The target is a topoisomerase from Candidatus Thermoplasmatota, possibly a single domain of it.

Target sequence: MNIEESLDVVEQTIQELIIRNHTIPIIVEGKKDKISLQNLGIKGEIIIYNKGKSLTDFCDWIAKSNAEVIILTDWDRRGGMLCHRMMELFNGRVAYDTAFREIFAKHTMIKTVEGMDSWLQTMNKMIDQ

Starting minibinder sequence: SMIDPLLAMMLKLMEEGGMSREDRIDMLQAVWDFVEENDLLDDDSDDNFLKIAQFIVDKFEEWKRKQKQ

Co-folded model of the target and the binder:
């Protein structure tokens, strides 16, 4: 994949995510993921997975107030397993969108949402001068 | 994540060398291809870190040699 093309795709995807997030909450694994997204311009609702609940209880809680969610867990092995379990628990109850996660996994050199802000800043420094 | 210090090292070399935009993109593309072709980010092993770091240094030194020609 061409680096400049991948960077353009990631930047465009972030803009689309900002727009979708005006009305659709994003689920992330932790506080540092939320901070990274906020630094990228995300201003809507970001829900942090609460490890004090079982995953079933967490997803039940989400389903009470939300018809659709964006799942944006990390795209390492653990984050992928968590994403798939959330999809299983939401199926038939909550519309879930994993497309943003899939695009970031394909077009970045990182495995985490937390790393997105720093990675993009460094890439832009290398390429945009 | 091990990628952050590797990117920082690459950026430092590019700045110290005064590399043009085109050369920086070529170097970054080569590093990305090397990492991707060898699945070097599947884990954070010291071996993978050193392989990427060595490749970055090798590409920078190759670029430097071409500047003297």
């Amino acid at each position: 994949m061409n680096i400049e093309e991948s960077l353009d795709v990631v930047e465009q995807t972030i803009q689309e995510l900002i727009i979708r997030n005006h009305t659709i909450p994003i689920i992330v694994e932790g506080k540092k993921d939320k901070i990274s997204l906020q630094n990228l311009g995300i201003k809507g609702e970001i829900i942090i997975y609460n490890k004090g609940k079982s995953l079933t209880d967490f997803c039940d809680w989400i389903a009470k107030s939300n018809a659709e969610v964006i799942i944006l867990t990390d795209w390492d092995r653990r984050g992928g397993m968590l994403c798939h379990r959330m999809m299983e628990l939401f199926n038939g109850r909550v519309a879930y969108d994993t497309a943003f996660r899939e695009i970031f996994a394909k077009h970045t050199m990182i495995k985490t949402v937390e790393g997105m802000d720093s990675w993009l800043q460094t890439m832009n420094k290398m390429i945009d001068q | 994540s091990m990628i952050d210090p590797l990117l920082a090292m690459m950026l430092k070399l590019m700045e110290e060398g005064g590399m043009s935009r085109e050369d920086r993109i070529d170097m970054l593309q080569a590093v990305w291809d090397f990492v991707e072709e060898n699945d070097l980010l599947d884990d954070d092993s010291d071996d993978n870190f050193l392989k990427i770091a060595q490749f970055i240094v090798d590409k920078f030194e190759e670029w430097k040699r071409k500047q003297k020609q």

Every structure and effect on binding described here comes from computational prediction, not from a laboratory test.

Problem: Could you check whether R21K with L28N gives the target a stronger partner than the starting design?

Solution: No, a far weaker one is predicted. On the binder's helix 2, Arg21 forms a salt bridge with target Glu4, while Leu28 nestles against target Ile3, Met123 and Met126. Neither replacement keeps a steady contact, and the binder docks differently. A polar asparagine probably suits that greasy patch poorly. The starting design remains the current lead.

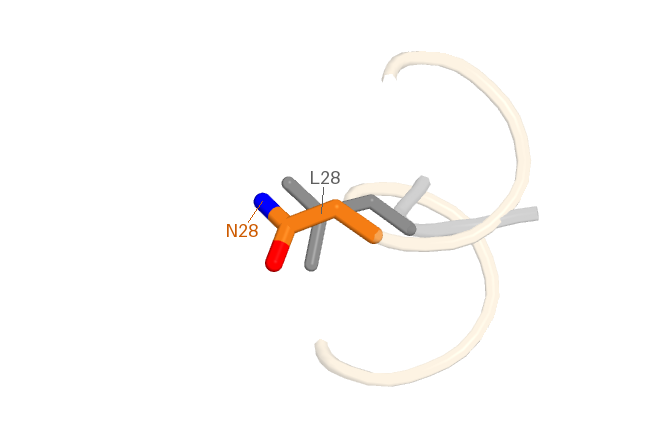
L28N with the old binder laid onto the new pose: old side chain gray, new one orange, and target residues blue when near enough to draw (none here). Dashes in these pictures mark polar contacts in a single prediction; a bond that most other predictions lack is treated as absent in the text.

Problem: Gain, loss or no change from R24K with L41F?

Solution: A predicted loss. Arg24 on helix 2 hydrogen-bonds to the backbone of target Met126, whereas the shorter lysine only grazes that residue. In the binder's loop, Leu41 rests on target Met109, but phenylalanine lies against target Lys111 instead. Either lost contact could matter.

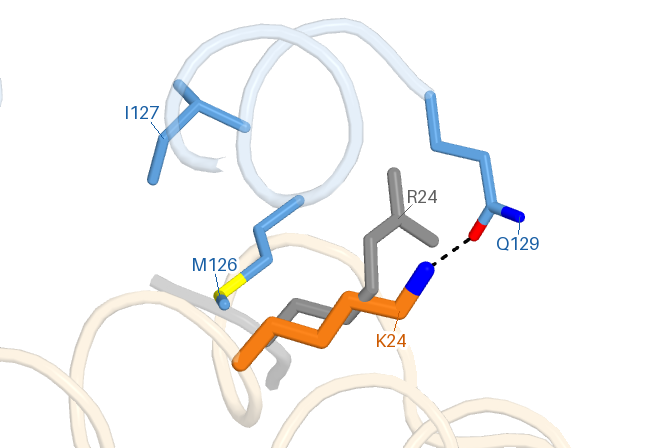
R24K beside target Met126, Ile127 and Gln129.

Problem: Should the mutant carrying R21Y and W32V bind worse than the current lead?

Solution: Yes, it is expected to bind worse. Tyr21 reduces the salt bridge with target Glu4 to a hydrogen bond. Further along helix 2, Trp32 spreads across target Ile3, Ser6, His107, Thr108, Met109 and Trp119, while the small valine reaches only Met1, Ile3 and Met109.

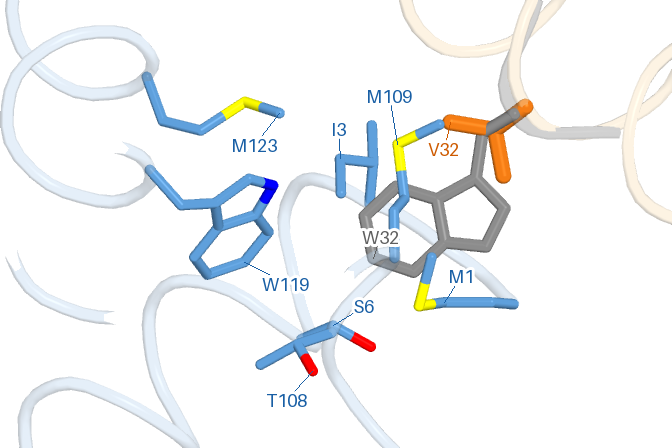
W32V with target residues including Ile3, Met109 and Trp119.

Problem: Would ordering D4M with I25V give me a better binder than I have now?

Solution: Yes, the prediction is a better binder. Asp4 on helix 1 hardly reaches target Ser118, but methionine settles against both Ser118 and Trp119. Val25 on helix 2 keeps isoleucine's contacts with target Glu4 and Ile127. The new nonpolar contact is a plausible explanation, though neither mutation is tested alone. Both carry forward into the current lead.

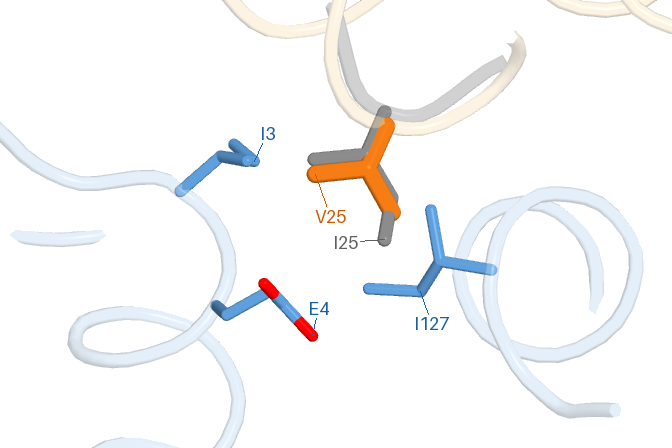
I25V next to target Ile3, Glu4 and Ile127.

Problem: How would you characterise the impact of I3A with L28M on the bound state?

Solution: The modelled complex is greatly destabilised. Shrinking the binder's Ile3 on helix 1 trades contact with target Met109 for Ile110. Met28 still meets target Met123 and Met126 and reaches Ile127, but lets go of target Ile3. The original branched side chains may fill these spaces better.

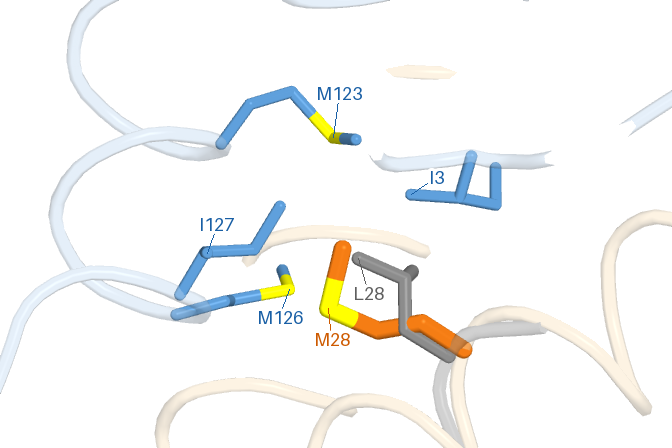
L28M among target Ile3, Met123, Met126 and Ile127.

Problem: Does L11I with Q29R give the target a stronger partner than the current lead?

Solution: No, a much weaker one, by prediction. Ile11 on helix 1 keeps leucine's neighbours, target Lys125 and Met126. Gln29 on helix 2 hydrogen-bonds to the target backbone at Met1 and Ile3, and arginine retains only the Met1 bond. Glutamine's amide can both donate and accept hydrogen bonds, which may suit this stretch of backbone.

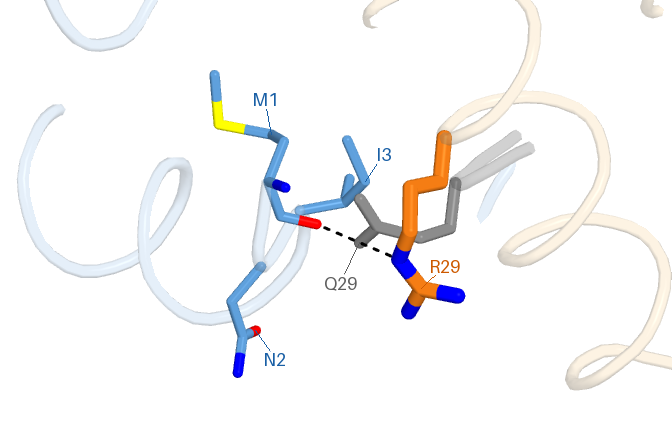
Q29R beside target Met1, Asn2 and Ile3.

Problem: L7E with M10T: gain, loss or no change?

Solution: A large computed loss. Leu7 on helix 1 touches target Met109 and Met126, and glutamate abandons both for a hydrogen bond and contact with target Trp119. Nearby, Thr10 touches target Met126 as methionine does. Both mutations put polar groups on a hydrophobic face, which probably costs more than the new bond repays.

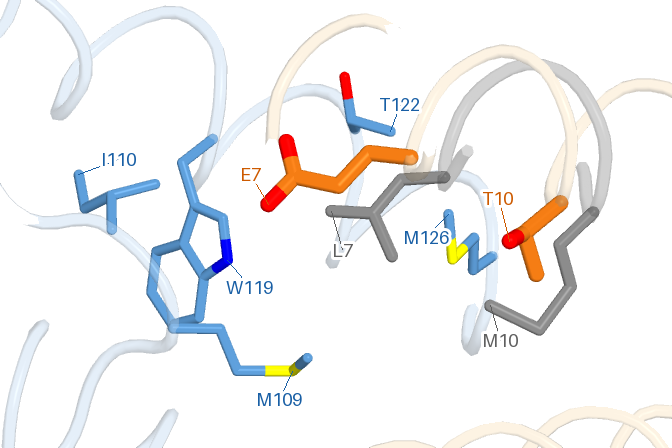
L7E and M10T with target residues including Met109, Trp119 and Met126.

Problem: We are deciding what to keep, so should the mutant with I3M and Q29R bind worse than the current lead?

Solution: Yes, weaker binding is predicted. The binder's Met3 preserves isoleucine's contact with target Met109. Arg29 again lacks glutamine's bond to the backbone of target Ile3, and the binder's Val25 again loses touch with target Glu4. The repetition casts suspicion on Q29R without isolating it.

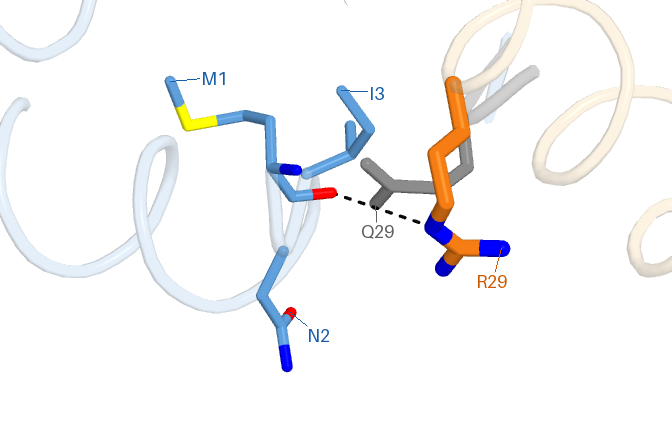
Q29R with target Met1, Asn2 and Ile3.

Problem: Would I get a better binder by ordering L11R with Q29V?

Solution: No, a far worse one is expected. Arg11 keeps leucine's contacts but brings a positive charge close to target Lys125, where repulsion is likely. Val29 still touches target Ile3, yet its side chain cannot make the hydrogen bonds that glutamine offers the target backbone.

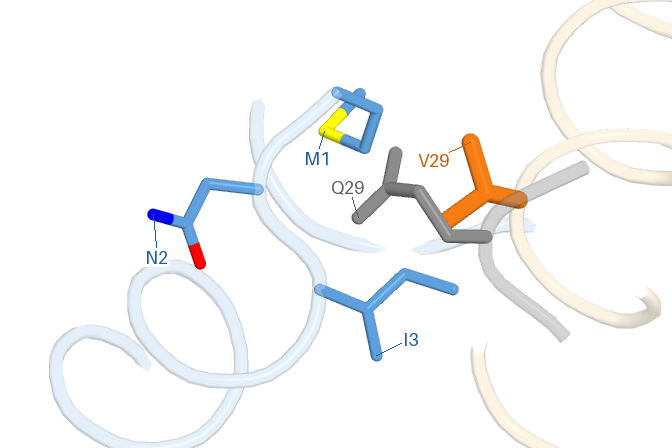
Q29V alongside target Met1, Asn2 and Ile3.

Problem: What do Q29W and W32V together do to the bound state?

Solution: They strongly destabilise it in the model. Trp29 leans on target Met1 and Asn2 without glutamine's hydrogen bonds. Val32 holds on to target Ile3 and Met109 but gives up His107, Thr108, Trp119 and Met123. A ring placed one helical turn earlier does not appear to replace what either position loses.

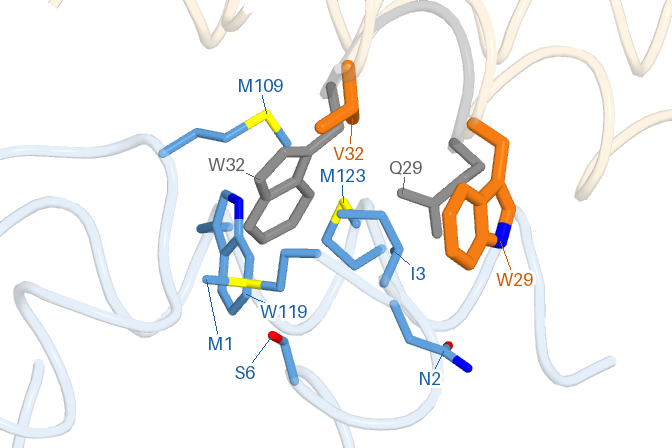
Q29W and W32V with target residues including Met1, Asn2, Ile3 and Met109.

Problem: Could you check whether M10D with L11W makes a stronger partner for the target?

Solution: No, it makes a weaker one, as modelled. Asp10 still touches target Met126, and Trp11 still touches target Lys125 and Met126, so their contacts explain little. Placing a charge against methionine may be costly, and the binder's Leu28 also loses its hold on target Ile3.

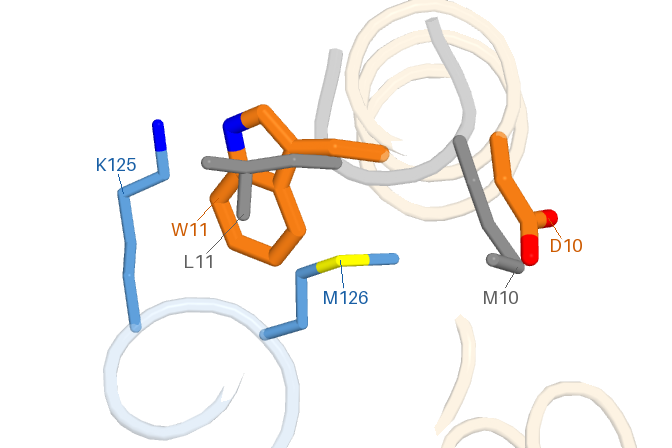
M10D and L11W beside target Lys125 and Met126.

Problem: Gain, loss or no change from M10L with W32R?

Solution: A predicted gain. Leu10 keeps a hydrophobic side chain against target Met126. Arg32 surrenders much of tryptophan's broad footprint but stays against target Ile3 and Met109, adding hydrogen bonds to target Ser6 and the Met1 backbone. The binder's Gln29 loses its own bond to Met1. Arginine's long stem and polar tip may suit this mixed surface, although the credit cannot be divided between the mutations. Both join the current lead.

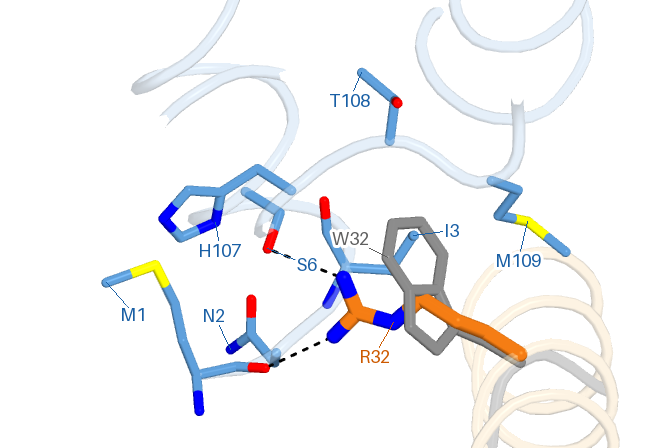
W32R with target residues including Met1, Ile3, Ser6 and Met109.

Problem: Should we expect R21K with L41D to bind worse than the current lead?

Solution: Yes, the computed binding is worse. Lys21 keeps the salt bridge to target Glu4 but loses arginine's contact and backbone hydrogen bond with target Ile127. Asp41 leaves target Met109 for a salt bridge with Lys111. Charge pairing alone seems not to replace what arginine and leucine provide.

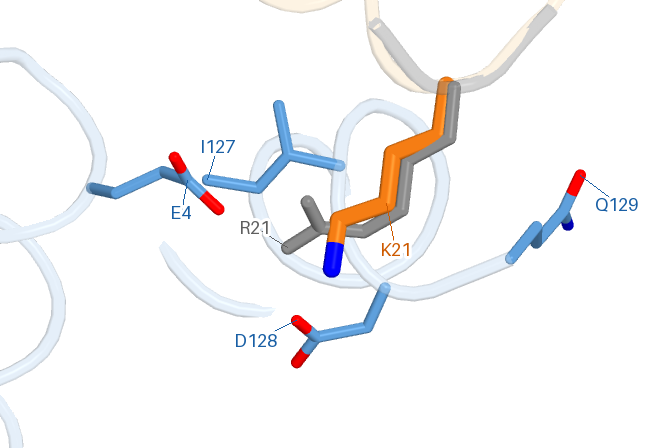
R21K near target Glu4, Ile127, Asp128 and Gln129.

Problem: Would ordering A8Y with V35L improve on the binder I have now?

Solution: No, an equivalent binder is predicted. Neither Ala8 on helix 1 nor Val35 on helix 2 steadily touches the target. Tyr8 reaches target Thr122, and Leu35 brushes target Met109. Meanwhile the binder's Ile3 loses Met109 and Arg32 loses its bond to target Met1, so gains and losses may cancel. Neither mutation is kept.

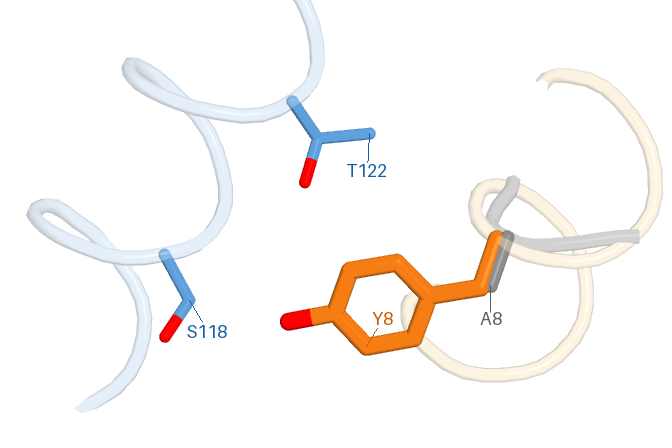
A8Y beside target Ser118 and Thr122.

Problem: How does the bound state respond to V31W with R32S?

Solution: It is predicted to be much less stable. Trp31 on helix 2 makes fuller contact with target Met109 than valine does. Ser32, however, touches only target Ile3, without arginine's bonds to Ser6 and Met1. Like the valine mutants, this suggests that position 32 needs reach, though the added bulk at 31 could also hurt.

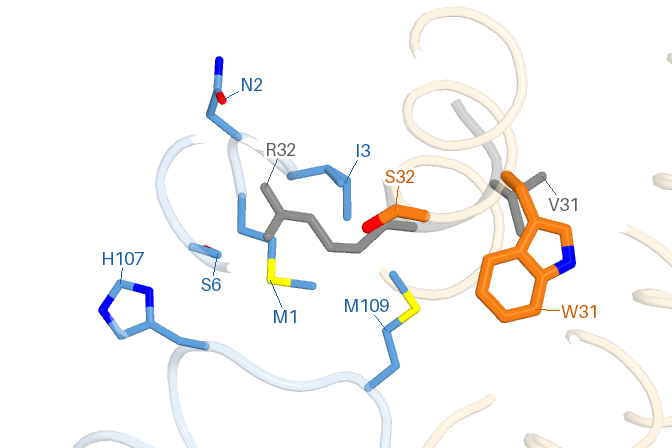
V31W and R32S with target residues including Met1, Ile3, Ser6 and Met109.

Problem: Does the target get a stronger partner from M27L with D47E?

Solution: No, the model gives an equivalent one. The binder's positions 27 on helix 2 and 47 on helix 3 make no lasting target contact before or after. Conservative mutations outside the interface plausibly matter little, and the current lead stays.

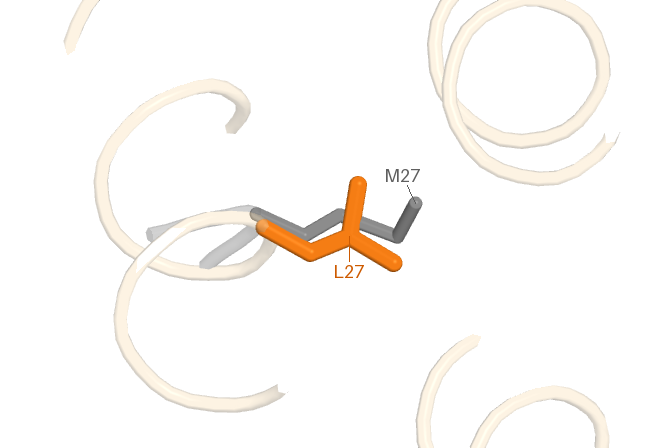
M27L, with no target residue near enough to draw.

Problem: Is R24E with L41V a gain, a loss or no change?

Solution: A large predicted loss. The model cannot place this mutant reliably, so there are no new contacts to interpret. In the current lead, Arg24 hydrogen-bonds to the target backbone at Met126 and Gln129, and Leu41 touches target Met109. Glutamate cannot donate such bonds and valine has less reach, but these explanations are only inferences.

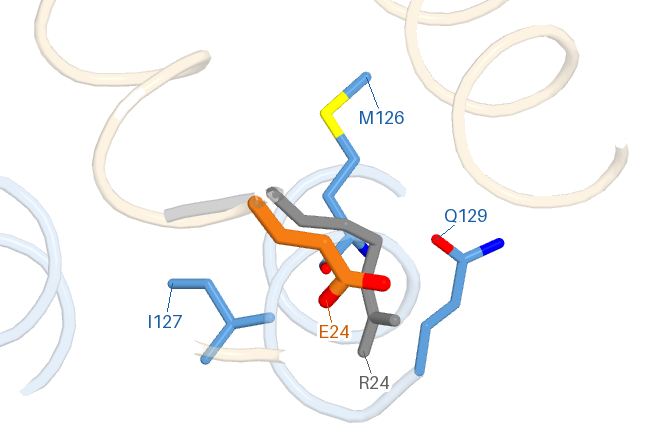
R24E with target Met126, Ile127 and Gln129.

Problem: Should the mutant with S1D and R32Y bind worse than the current lead?

Solution: No, it is expected to bind about the same. At the binder's N terminus, Asp1 adds hydrogen bonds that serine lacks, to target Thr112 and the Lys111 backbone. Tyr32 covers target Met1, Ile3 and Met109 without arginine's hydrogen bonds. The mutations may offset each other or both be neutral, and neither is carried forward.

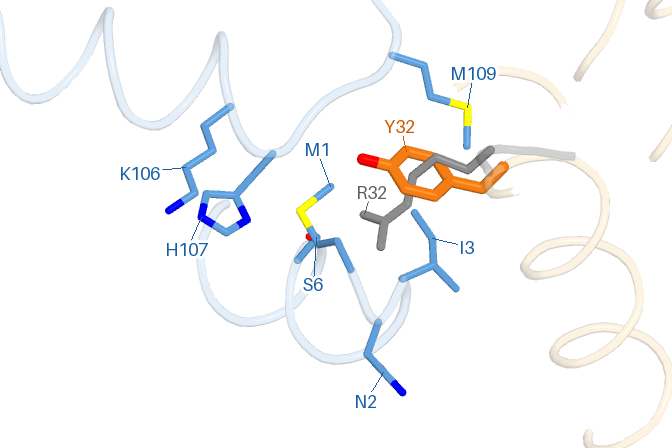
R32Y among target residues including Met1, Ile3, Ser6 and Met109.

Problem: Would ordering M14L with L41M give me a better binder?

Solution: No, the prediction is a far worse one. Leu14 on helix 1 retains methionine's contact with target Met126. Met41 shifts from target Met109 to Lys111, as phenylalanine and aspartate do at this position. That shift may contribute, but the contacts do not explain so large a drop.

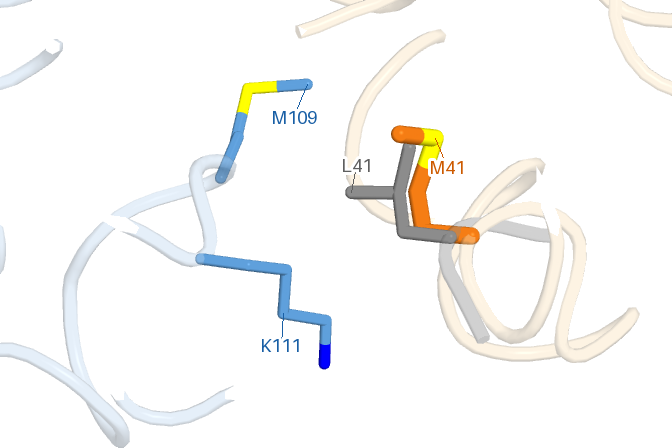
L41M with target Met109 and Lys111.

The best design overall carries D4M, M10L, I25V and W32R. It is predicted to bind far better than the starting design, and its interface is modelled with confidence.

Final sequence: SMIMPLLAMLLKLMEEGGMSREDRVDMLQAVRDFVEENDLLDDDSDDNFLKIAQFIVDKFEEWKRKQKQ

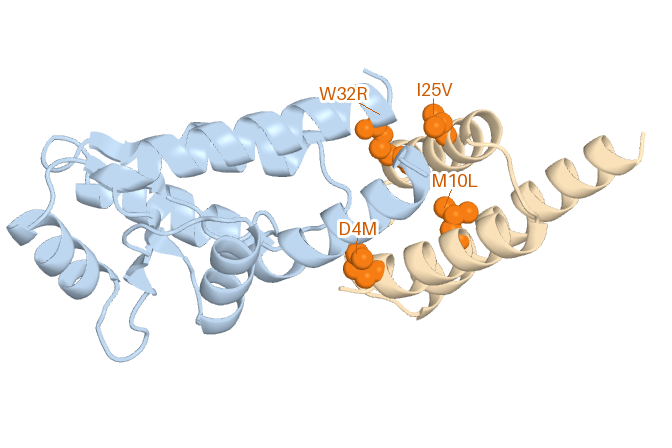
The whole final complex, with the target pale blue, the binder pale orange and the side chains that differ from the start as orange spheres.

So what does this target want from a binder? Mutations come in pairs here, so each preference is an inference. The predictions favor a hydrophobic face built around target Met126 and Met109. On the binder, Leu7, Leu10, Leu11, Met14 and Leu28 surround Met126, while Ile3, Leu7 and Leu41 cover Met109. The binder's Met4 extends this face to target Trp119, and Val25 extends it to target Ile127.

Around that face, the predictions favor long polar side chains that reach the target backbone. The binder's Arg21 bonds to target Ile127 while pairing with Glu4, Arg24 bonds to target Met126 and Gln129, and Gln29 bonds to target Ile3. Binder position 32 appears to need a large side chain, with arginine offering both nonpolar contact and hydrogen bonds.

The predictions disfavor mutants with polar or charged residues at binder positions 7, 10, 11 or 28, lysine in place of Arg21 or Arg24, or a small residue at 32. Every tested replacement of Gln29 or Leu41 also belongs to a mutant with weaker predicted binding, so both are best left in place.